Side-chain changes in a minibinder designed against a DUF4126 domain-containing protein

The target was a DUF4126 domain-containing protein with the sequence: MTASFEKAMKLAVLSGLKAALGPALLKTAQRKPDASHWVAAAIGEMVLDKVGFVPSRRSLPLLIPHAISGAWVAMESMREDGDEDPWAAPMGAVVAAGVATIAPMLRVTGSTVLRIPDAVLGVAEDYFALKLGTETLGLTMNDVSDAAKQSVEEIKERVMPVVQSIGAGSM

The starting binder had the sequence: DKKREYLELAFLIFLTASVAALESIKLLKKVGDGEEIKEIIKEYKRYAIIYLSAALYFLYEMKKEEEQ

Here is the predicted structure of the unmutated complex.
């Protein structure tokens, strides 16, 4: 495999762990204006992952969003590198779907067998994902923190007028 | 060559998923036999079948590519 393809598959791993994460980090590295929406989605996924519900709802991951995200991030990464490959999208989908299957099984089995809280395993998984993504894209954890802060601020700016409009009606 | 390498990666991923399900079943049986654990094992048996089938499909495609 080429270095560009290996990079693309690493980004697809991120999309397998959290559907929005691969696109969020890639768009952040590209300095795209819509990166903030993807960063917010990734943060939301990470939060929802920690507030867990009945095990049956957590034992069957929704693979389609992960696969689509993996396909896109792999294809876009290779296009940006100038090493387009018609196999980037399908292989990114396969990698993301595989990770989206394997990671939850390891979390459920690990938490059950080792009696470790699932939320602790989830935080470890997120740290691994961010470390892999930053090393792959040449970002620092400060870059990720800044992107997260900017994303939250932009969401507040879009939501705050709506909340204030509702509040004004009740003021 | 490149196509064969990509089919091999797909095969390995789905084979790994199937093996992970089977090993998880083995470990879960050793820990307990409660209803919650039995339900997880039932789900993982289904996953093992599905992912092994996917792995065999990619193995077949990989062998077909080698013969051509």

All structures and binding effects described here are computed predictions rather than measurements.

The first mutant, Y6W/A17V/Y51L, altered both binder helices. In the first helix, Y6 lay against the target's F5, W87 and M91 and hydrogen-bonded to its D85, while A17 touched I102. In the second, Y51 hydrogen-bonded to target T101. The mutant scored far below the reference, meaning the best design so far, which here was the starting binder. No reliable complex was predicted. Losing both tyrosine hydroxyls or adding bulk at positions 6 and 17 may have contributed.

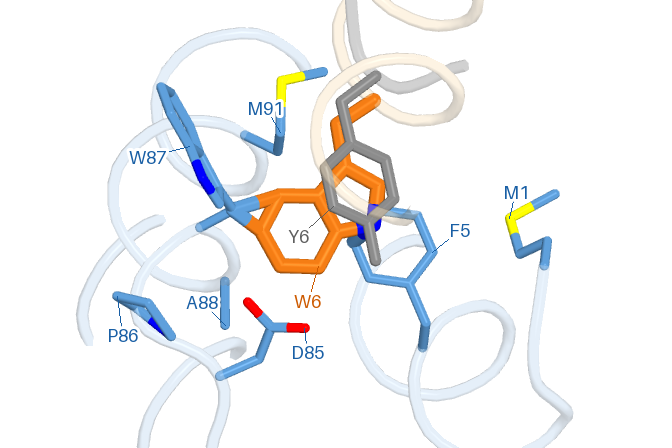
Y6W near target F5, D85, W87 and M91, with the old side chain in gray, the new one in orange and target residues in blue. Throughout, dashed lines are the polar contacts of just the one model drawn; the discussion ignores those that don't recur across predictions.

L9V/I13Q/I37V changed binder L9, which rested on target M91, I13, which covered V94 and V95, and I37, which grazed T112. The predicted effect was strongly negative, and the binder could not be placed with confidence. A shorter side chain and a polar amide would plausibly cover the target's methionine and valines less well.

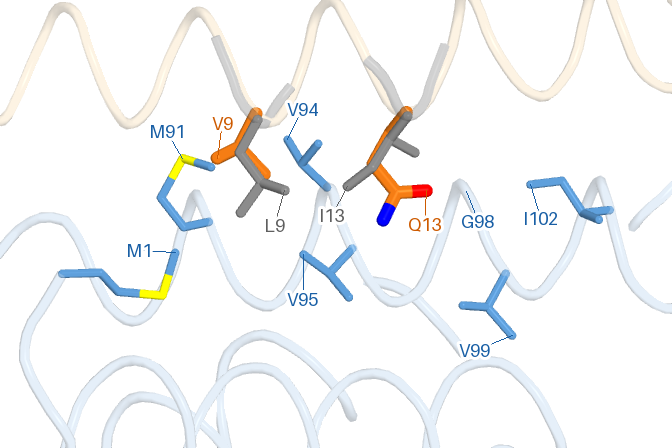
L9V and I13Q beside target M91, V94 and V95.

Y47N replaced a tyrosine in the binder's second helix that only brushed target S59 and M105. It scored level with the reference and was not kept. The asparagine made no persistent target contact, suggesting that the ring had contributed little.

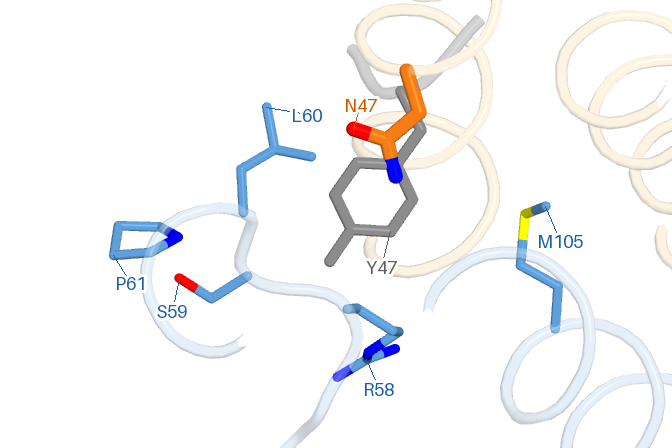
Y47N near target R58, S59 and M105.

E5G/A10E/F14Y involved the first helix, where E5 hydrogen-bonded to the backbone of target M1, A10 lightly touched M91 and V94, and F14 leaned on V94. The combination was computed to be highly unfavorable and gave no dependable pose. Glycine can weaken a helix, and glutamate would bring charge to a nonpolar patch, but neither change was tested alone.

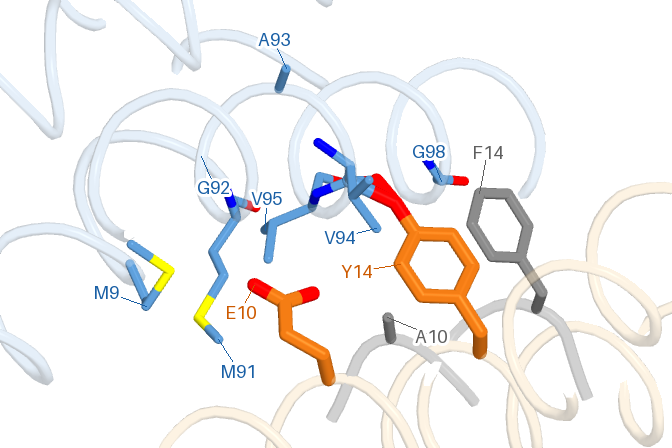
A10E and F14Y near target M91, V94 and V95.

Y51H exchanged the binder tyrosine that packed against and hydrogen-bonded to target T101. The predicted effect was neutral, and the reference stood. Histidine preserved both interactions, so a smaller polar ring apparently served equally well.

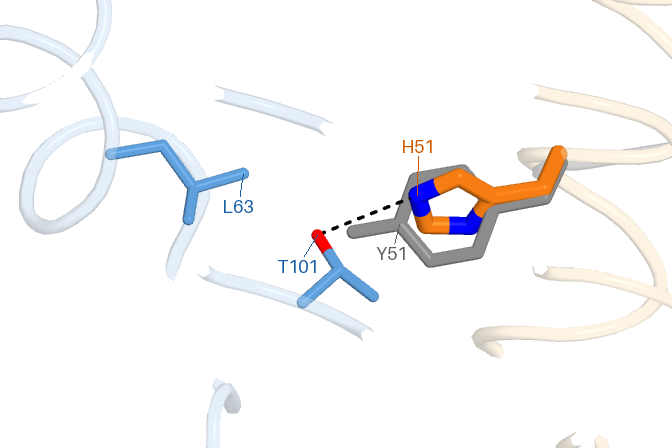
Y51H with target L63 and T101.

Y44F removed the hydroxyl from a second-helix tyrosine that lay on target M105. This mutant scored above the starting binder and became the reference. The phenylalanine kept the same contact, and a wholly nonpolar ring may suit the methionine's surroundings better than a hydroxyl with no partner on the target.

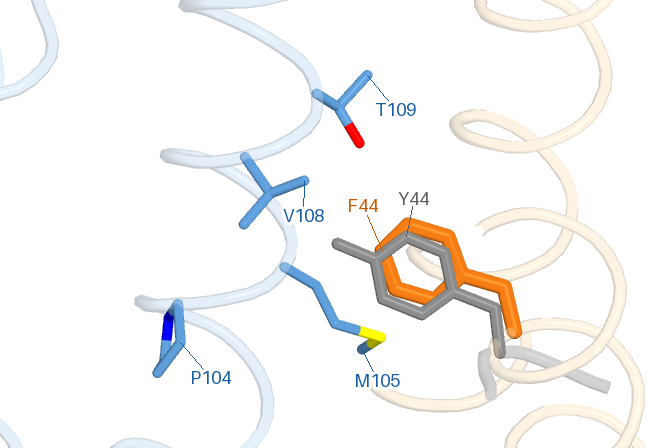
Y44F beside target P104, M105 and V108.

On this background, Y6W/L27F/Y51N replaced the binder tyrosines bonded to target D85 and T101, along with L27, which touched T109. It scored far below the reference, with no trustworthy binding mode. Tryptophan at position 6 had now appeared in two such mutants and might fit poorly beside target W87, although other mutations accompanied it each time.

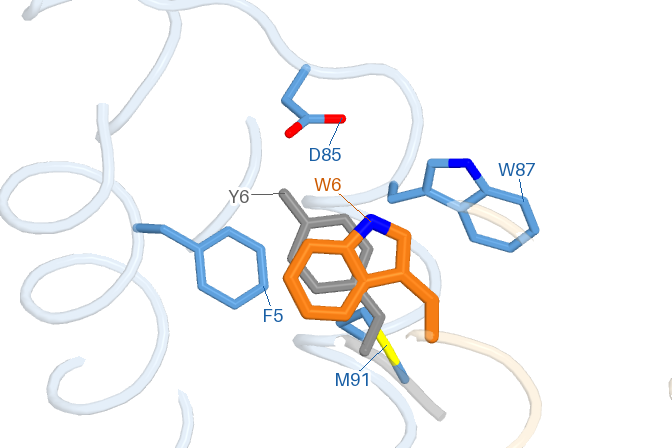
Y6W among target F5, D85, W87 and M91.

A10M lengthened a binder side chain that had barely reached target M91 and V94. Its predicted effect was strongly negative. The complex could no longer be modelled reliably, leaving no contacts to explain why methionine was unsuitable in this background.

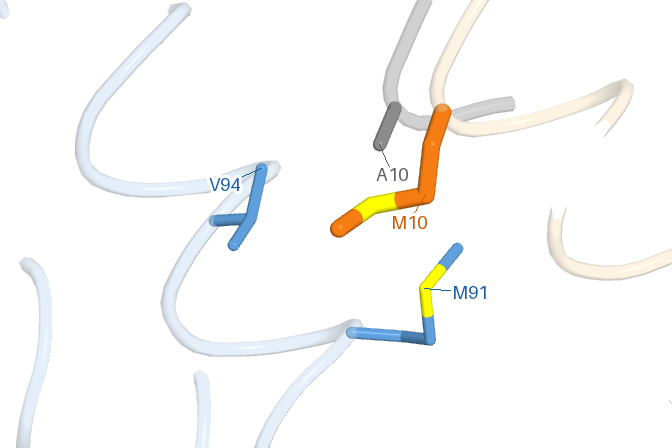
A10M facing target M91 and V94.

Y6W/L28V/F44L/Y51R changed four contacting binder residues: Y6 near target W87, L28 on T109 and T112, F44 on M105 and Y51 on T101. It was computed to be very unfavorable, and its position on the target was uncertain. Tryptophan was again suspect, but the smaller side chains at 28 and 44 could also have loosened the packing.

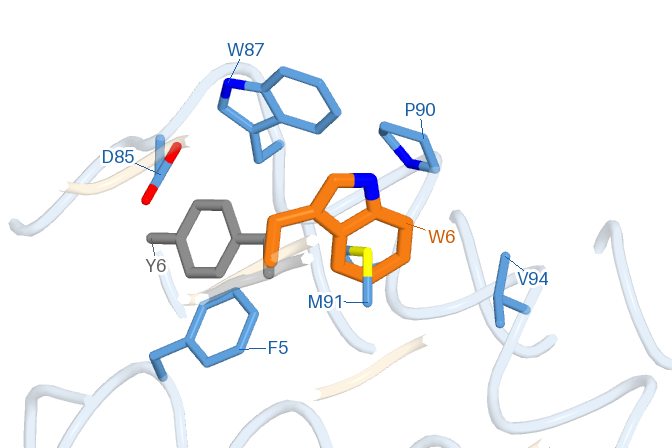
Y6W, laid onto the earlier design's pose, near target F5, D85, W87 and M91.

In K3F/E5L/A21F/Y51A, the original K3 skimmed target W87, E5 bonded to the backbone of M1, A21 sat against M105 and Y51 bonded to T101. The mutant scored far below the reference and yielded no credible complex. Phenylalanine may have been too large for the space occupied by A21, and the new residues at 5 and 51 could not form side-chain hydrogen bonds.

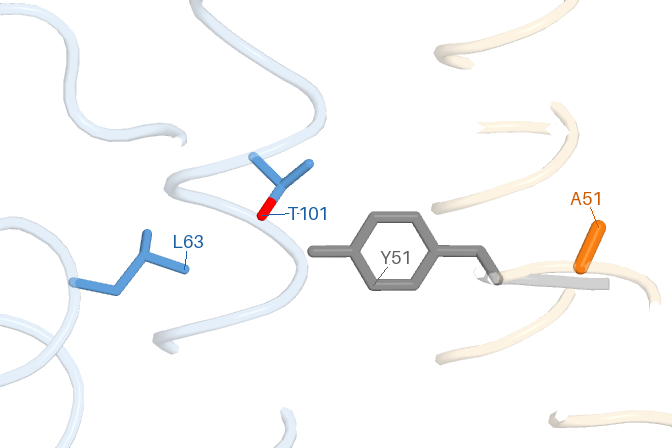
Y51A, laid onto the earlier design's pose, near target L63 and T101.

K3F/L27D/E43L altered binder K3 at the edge of target W87, L27 on T109, and E43, which formed a salt bridge with R58. A large negative effect was predicted, again without a reliable pose. Leucine could not pair with the arginine's charge, and aspartate replaced a nonpolar contact, so either might have been costly.

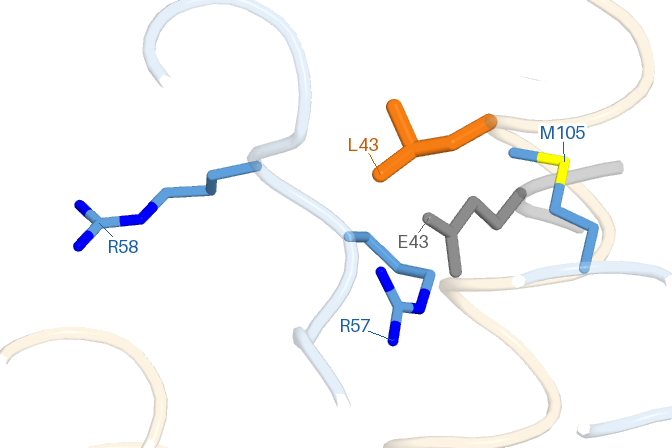
E43L near target R57, R58 and M105.

K2R/A10M/A20T/Y47N changed three weakly engaged binder residues, K2 near target D85, A10 near M91 and V94, and A20 near M105, together with Y47, which in this reference lay on R58 and M105. The combination was computed to be favorable, and all four mutations were carried forward.

R2 formed a salt bridge with target D85 and lay along F5 and W87. M10 packed against V94 and T20 reached I102, M105 and L106, while N47 only grazed M105. Binder Y6 gave up F5 and D85 in exchange for P90 and V94, and L9 also gained V94. Fuller coverage of the target's nonpolar helical face probably helped, though no single mutation could be credited. The methionine that had been so unfavorable alone was accommodated here, perhaps because neighboring contacts had shifted.

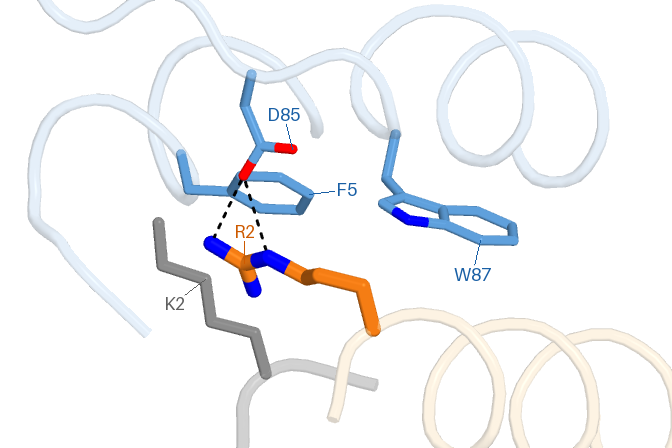
K2R with target F5, D85 and W87.

A17Y/L27M/V31A/E43T acted on binder A17 against target I102, L27 against T109, V31 against V113, and E43, now only loosely near R57 and R58. It scored far below the new reference, and no convincing pose emerged. As with the earlier valine, a larger residue at 17 may have crowded the target helix, although neither substitution was isolated.

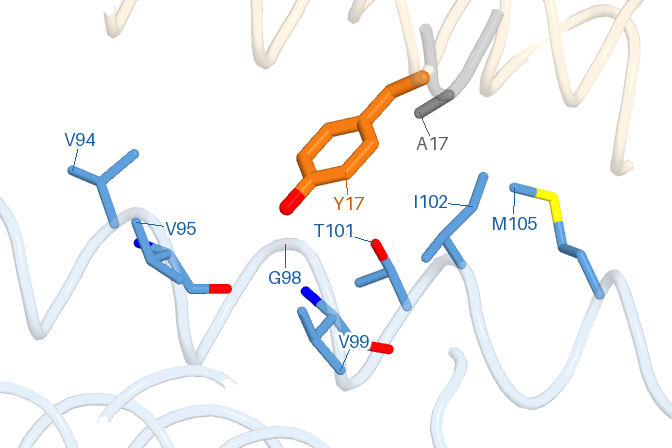
A17Y near target G98, T101 and I102.

R2M/Y6F/L9F/L28F removed the binder arginine paired with target D85. It also placed phenylalanines where Y6 met W87, P90, M91 and V94, where L9 met M91, V94 and V95, and where L28 met T109 and T112. The predicted effect was strongly negative. M2 retained only W87, losing the salt bridge, and F9 lost V94, whereas F6 kept the tyrosine's contacts. F28 spread onto V108 and V113, but binder L27 and I37 lost their contacts. The missing charge pair and packing disturbed by the larger rings were both plausible causes.

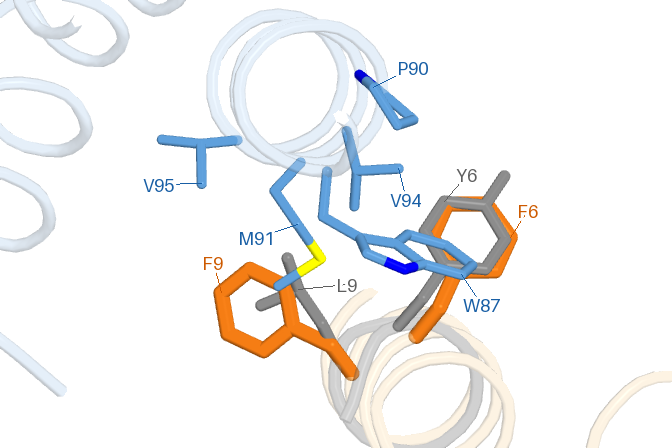
Y6F and L9F against target W87, P90, M91, V94 and V95.

L9V/I13M/E43D/Y51W changed binder L9 on target M91, V94 and V95, I13 on V94, E43 at the fringe of R57 and R58, and Y51 on T101 and M105. This mutant was computed to be highly unfavorable. M13 extended to V95 and G98 and D43 formed a salt bridge with R58, but V9 held only M91 and W51 only T101. Binder Y6 returned to F5 and D85 at the expense of P90 and V94. The new contacts seemingly could not compensate for thinner packing by positions 6 and 9.

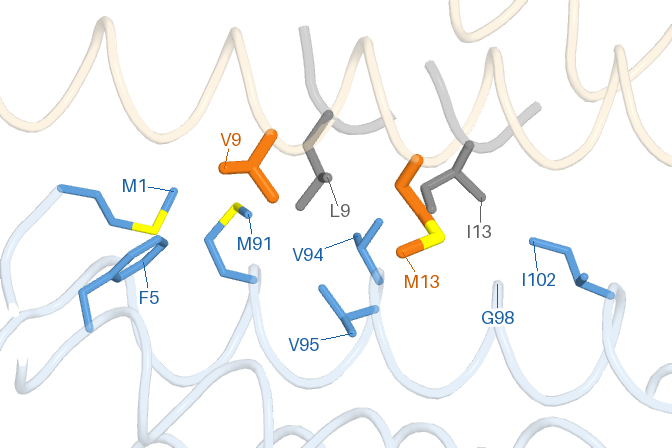
L9V and I13M near target M91, V94, V95 and G98.

K3P put proline near the start of the first helix, where the lysine rested on target W87. It scored far below the reference. The proline still touched W87, so the contacts did not explain the loss.

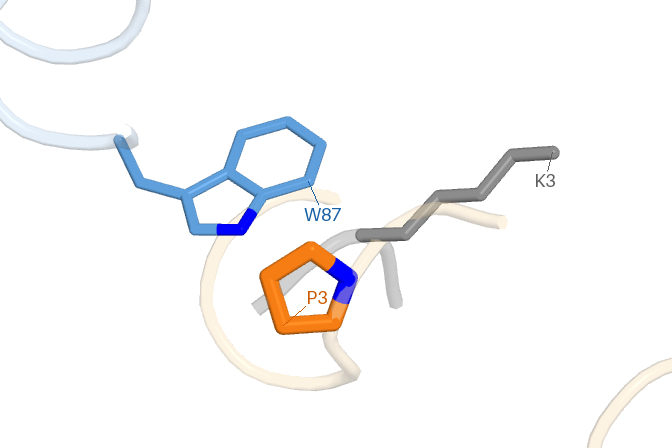
K3P beside target W87.

F14D/I40N/Y51H replaced binder F14, which by now had no stable target contact, I40, which lay on V108, and Y51, which lay on T101 and M105. The predicted effect was negligible, and the reference was retained. D14 stayed clear of the target, N40 still met V108 and H51 kept only T101, while binder L28 lost T109. The mutations could have been individually harmless or could have offset one another.

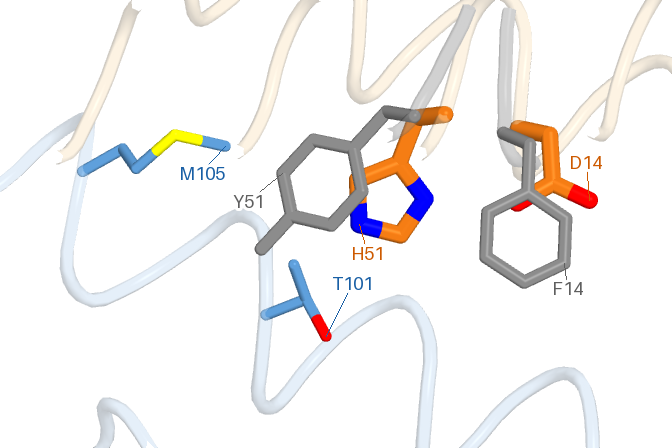
F14D and Y51H, with target T101 and M105.

I40N alone changed the second-helix isoleucine lying on target V108. It was computed to be unfavorable. Asparagine maintained the contact, but a polar amide was probably a poorer partner for valine. This suggested that F14D and Y51H had together offset its cost in the preceding mutant.

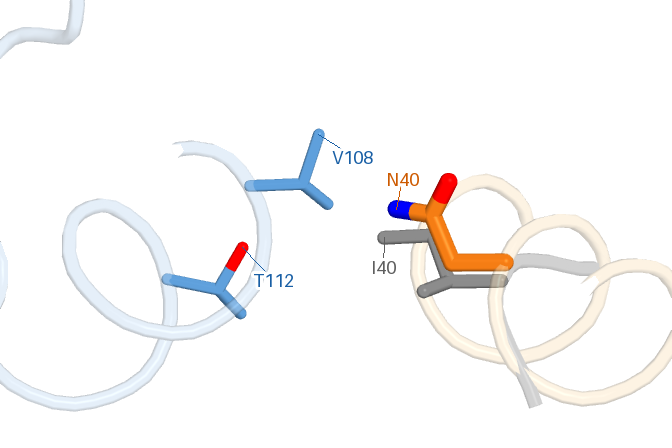
I40N near target V108 and T112.

K3P/F14D/Y51H combined changes to binder K3 on target W87, the disengaged F14, and Y51 on T101 and M105. It scored above the reference and replaced it. P3 rested on W87, D14 made no lasting contact and H51 barely reached T101. These contacts explained neither the gain nor why proline, so costly alone, was now tolerated. Exchanging an unused hydrophobic ring for a charged residue may have suited the binder's surface, but F14D was never tested by itself.

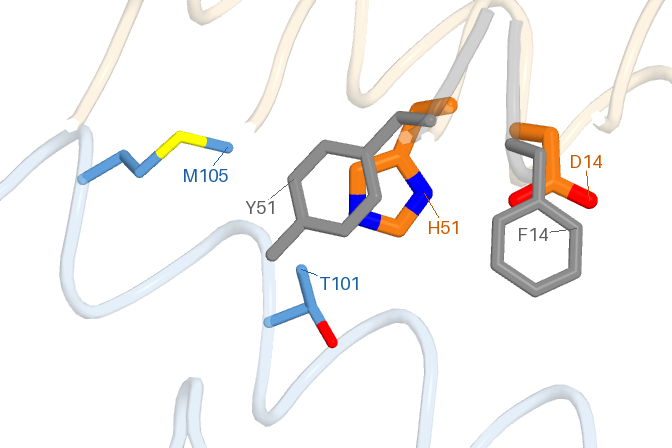
F14D and Y51H, shown with target T101 and M105.

This mutant was the best design overall. It carried K2R/K3P/A10M/F14D/A20T/Y44F/Y47N/Y51H, scored far above the starting binder and had a confidently predicted interface.

Its sequence was: DRPREYLELMFLIDLTASVTALESIKLLKKVGDGEEIKEIIKEFKRNAIIHLSAALYFLYEMKKEEEQ

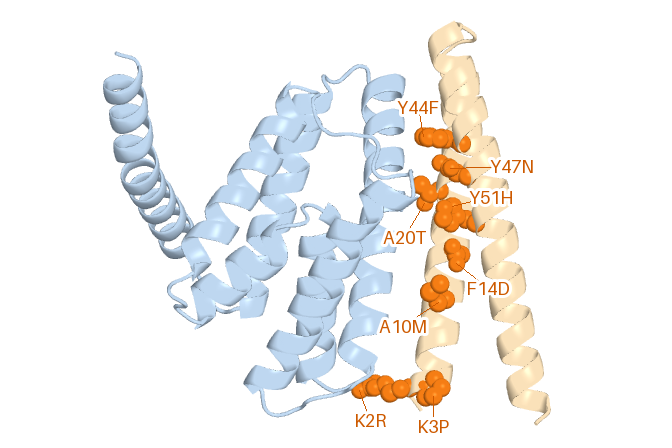
The final complex, with the target in pale blue, the binder in pale orange and side chains that differ from the start as orange spheres.

Overall, the predictions favored a closely fitted, largely nonpolar surface along the target's helical face from W87 to V113. In the binder's first helix, Y6, L9, M10 and I13 covered the stretch from W87 to G98, with leucine at 9 reaching more of it than valine or phenylalanine. The small T16, A17 and T20 fitted against I102, M105 and L106, S24 hydrogen-bonded to T109, and L28 and V31 continued the packing to V113. In the second helix, single mutations supported phenylalanine over tyrosine at 44 and isoleucine over asparagine at 40, beside target M105 and V108. Complementary charges lay at the margins, where binder R2 paired with D85 and E43 with R58, while positions 14, 47 and 51 accepted polar residues.

The predictions disfavored mutants with tryptophan at 6, larger residues at 17 or 21, valine at 9, or a nonpolar replacement for either charged residue, although this evidence came only from combined mutations. M10 and P3 were favored only in combination with other changes and would be risky to introduce alone.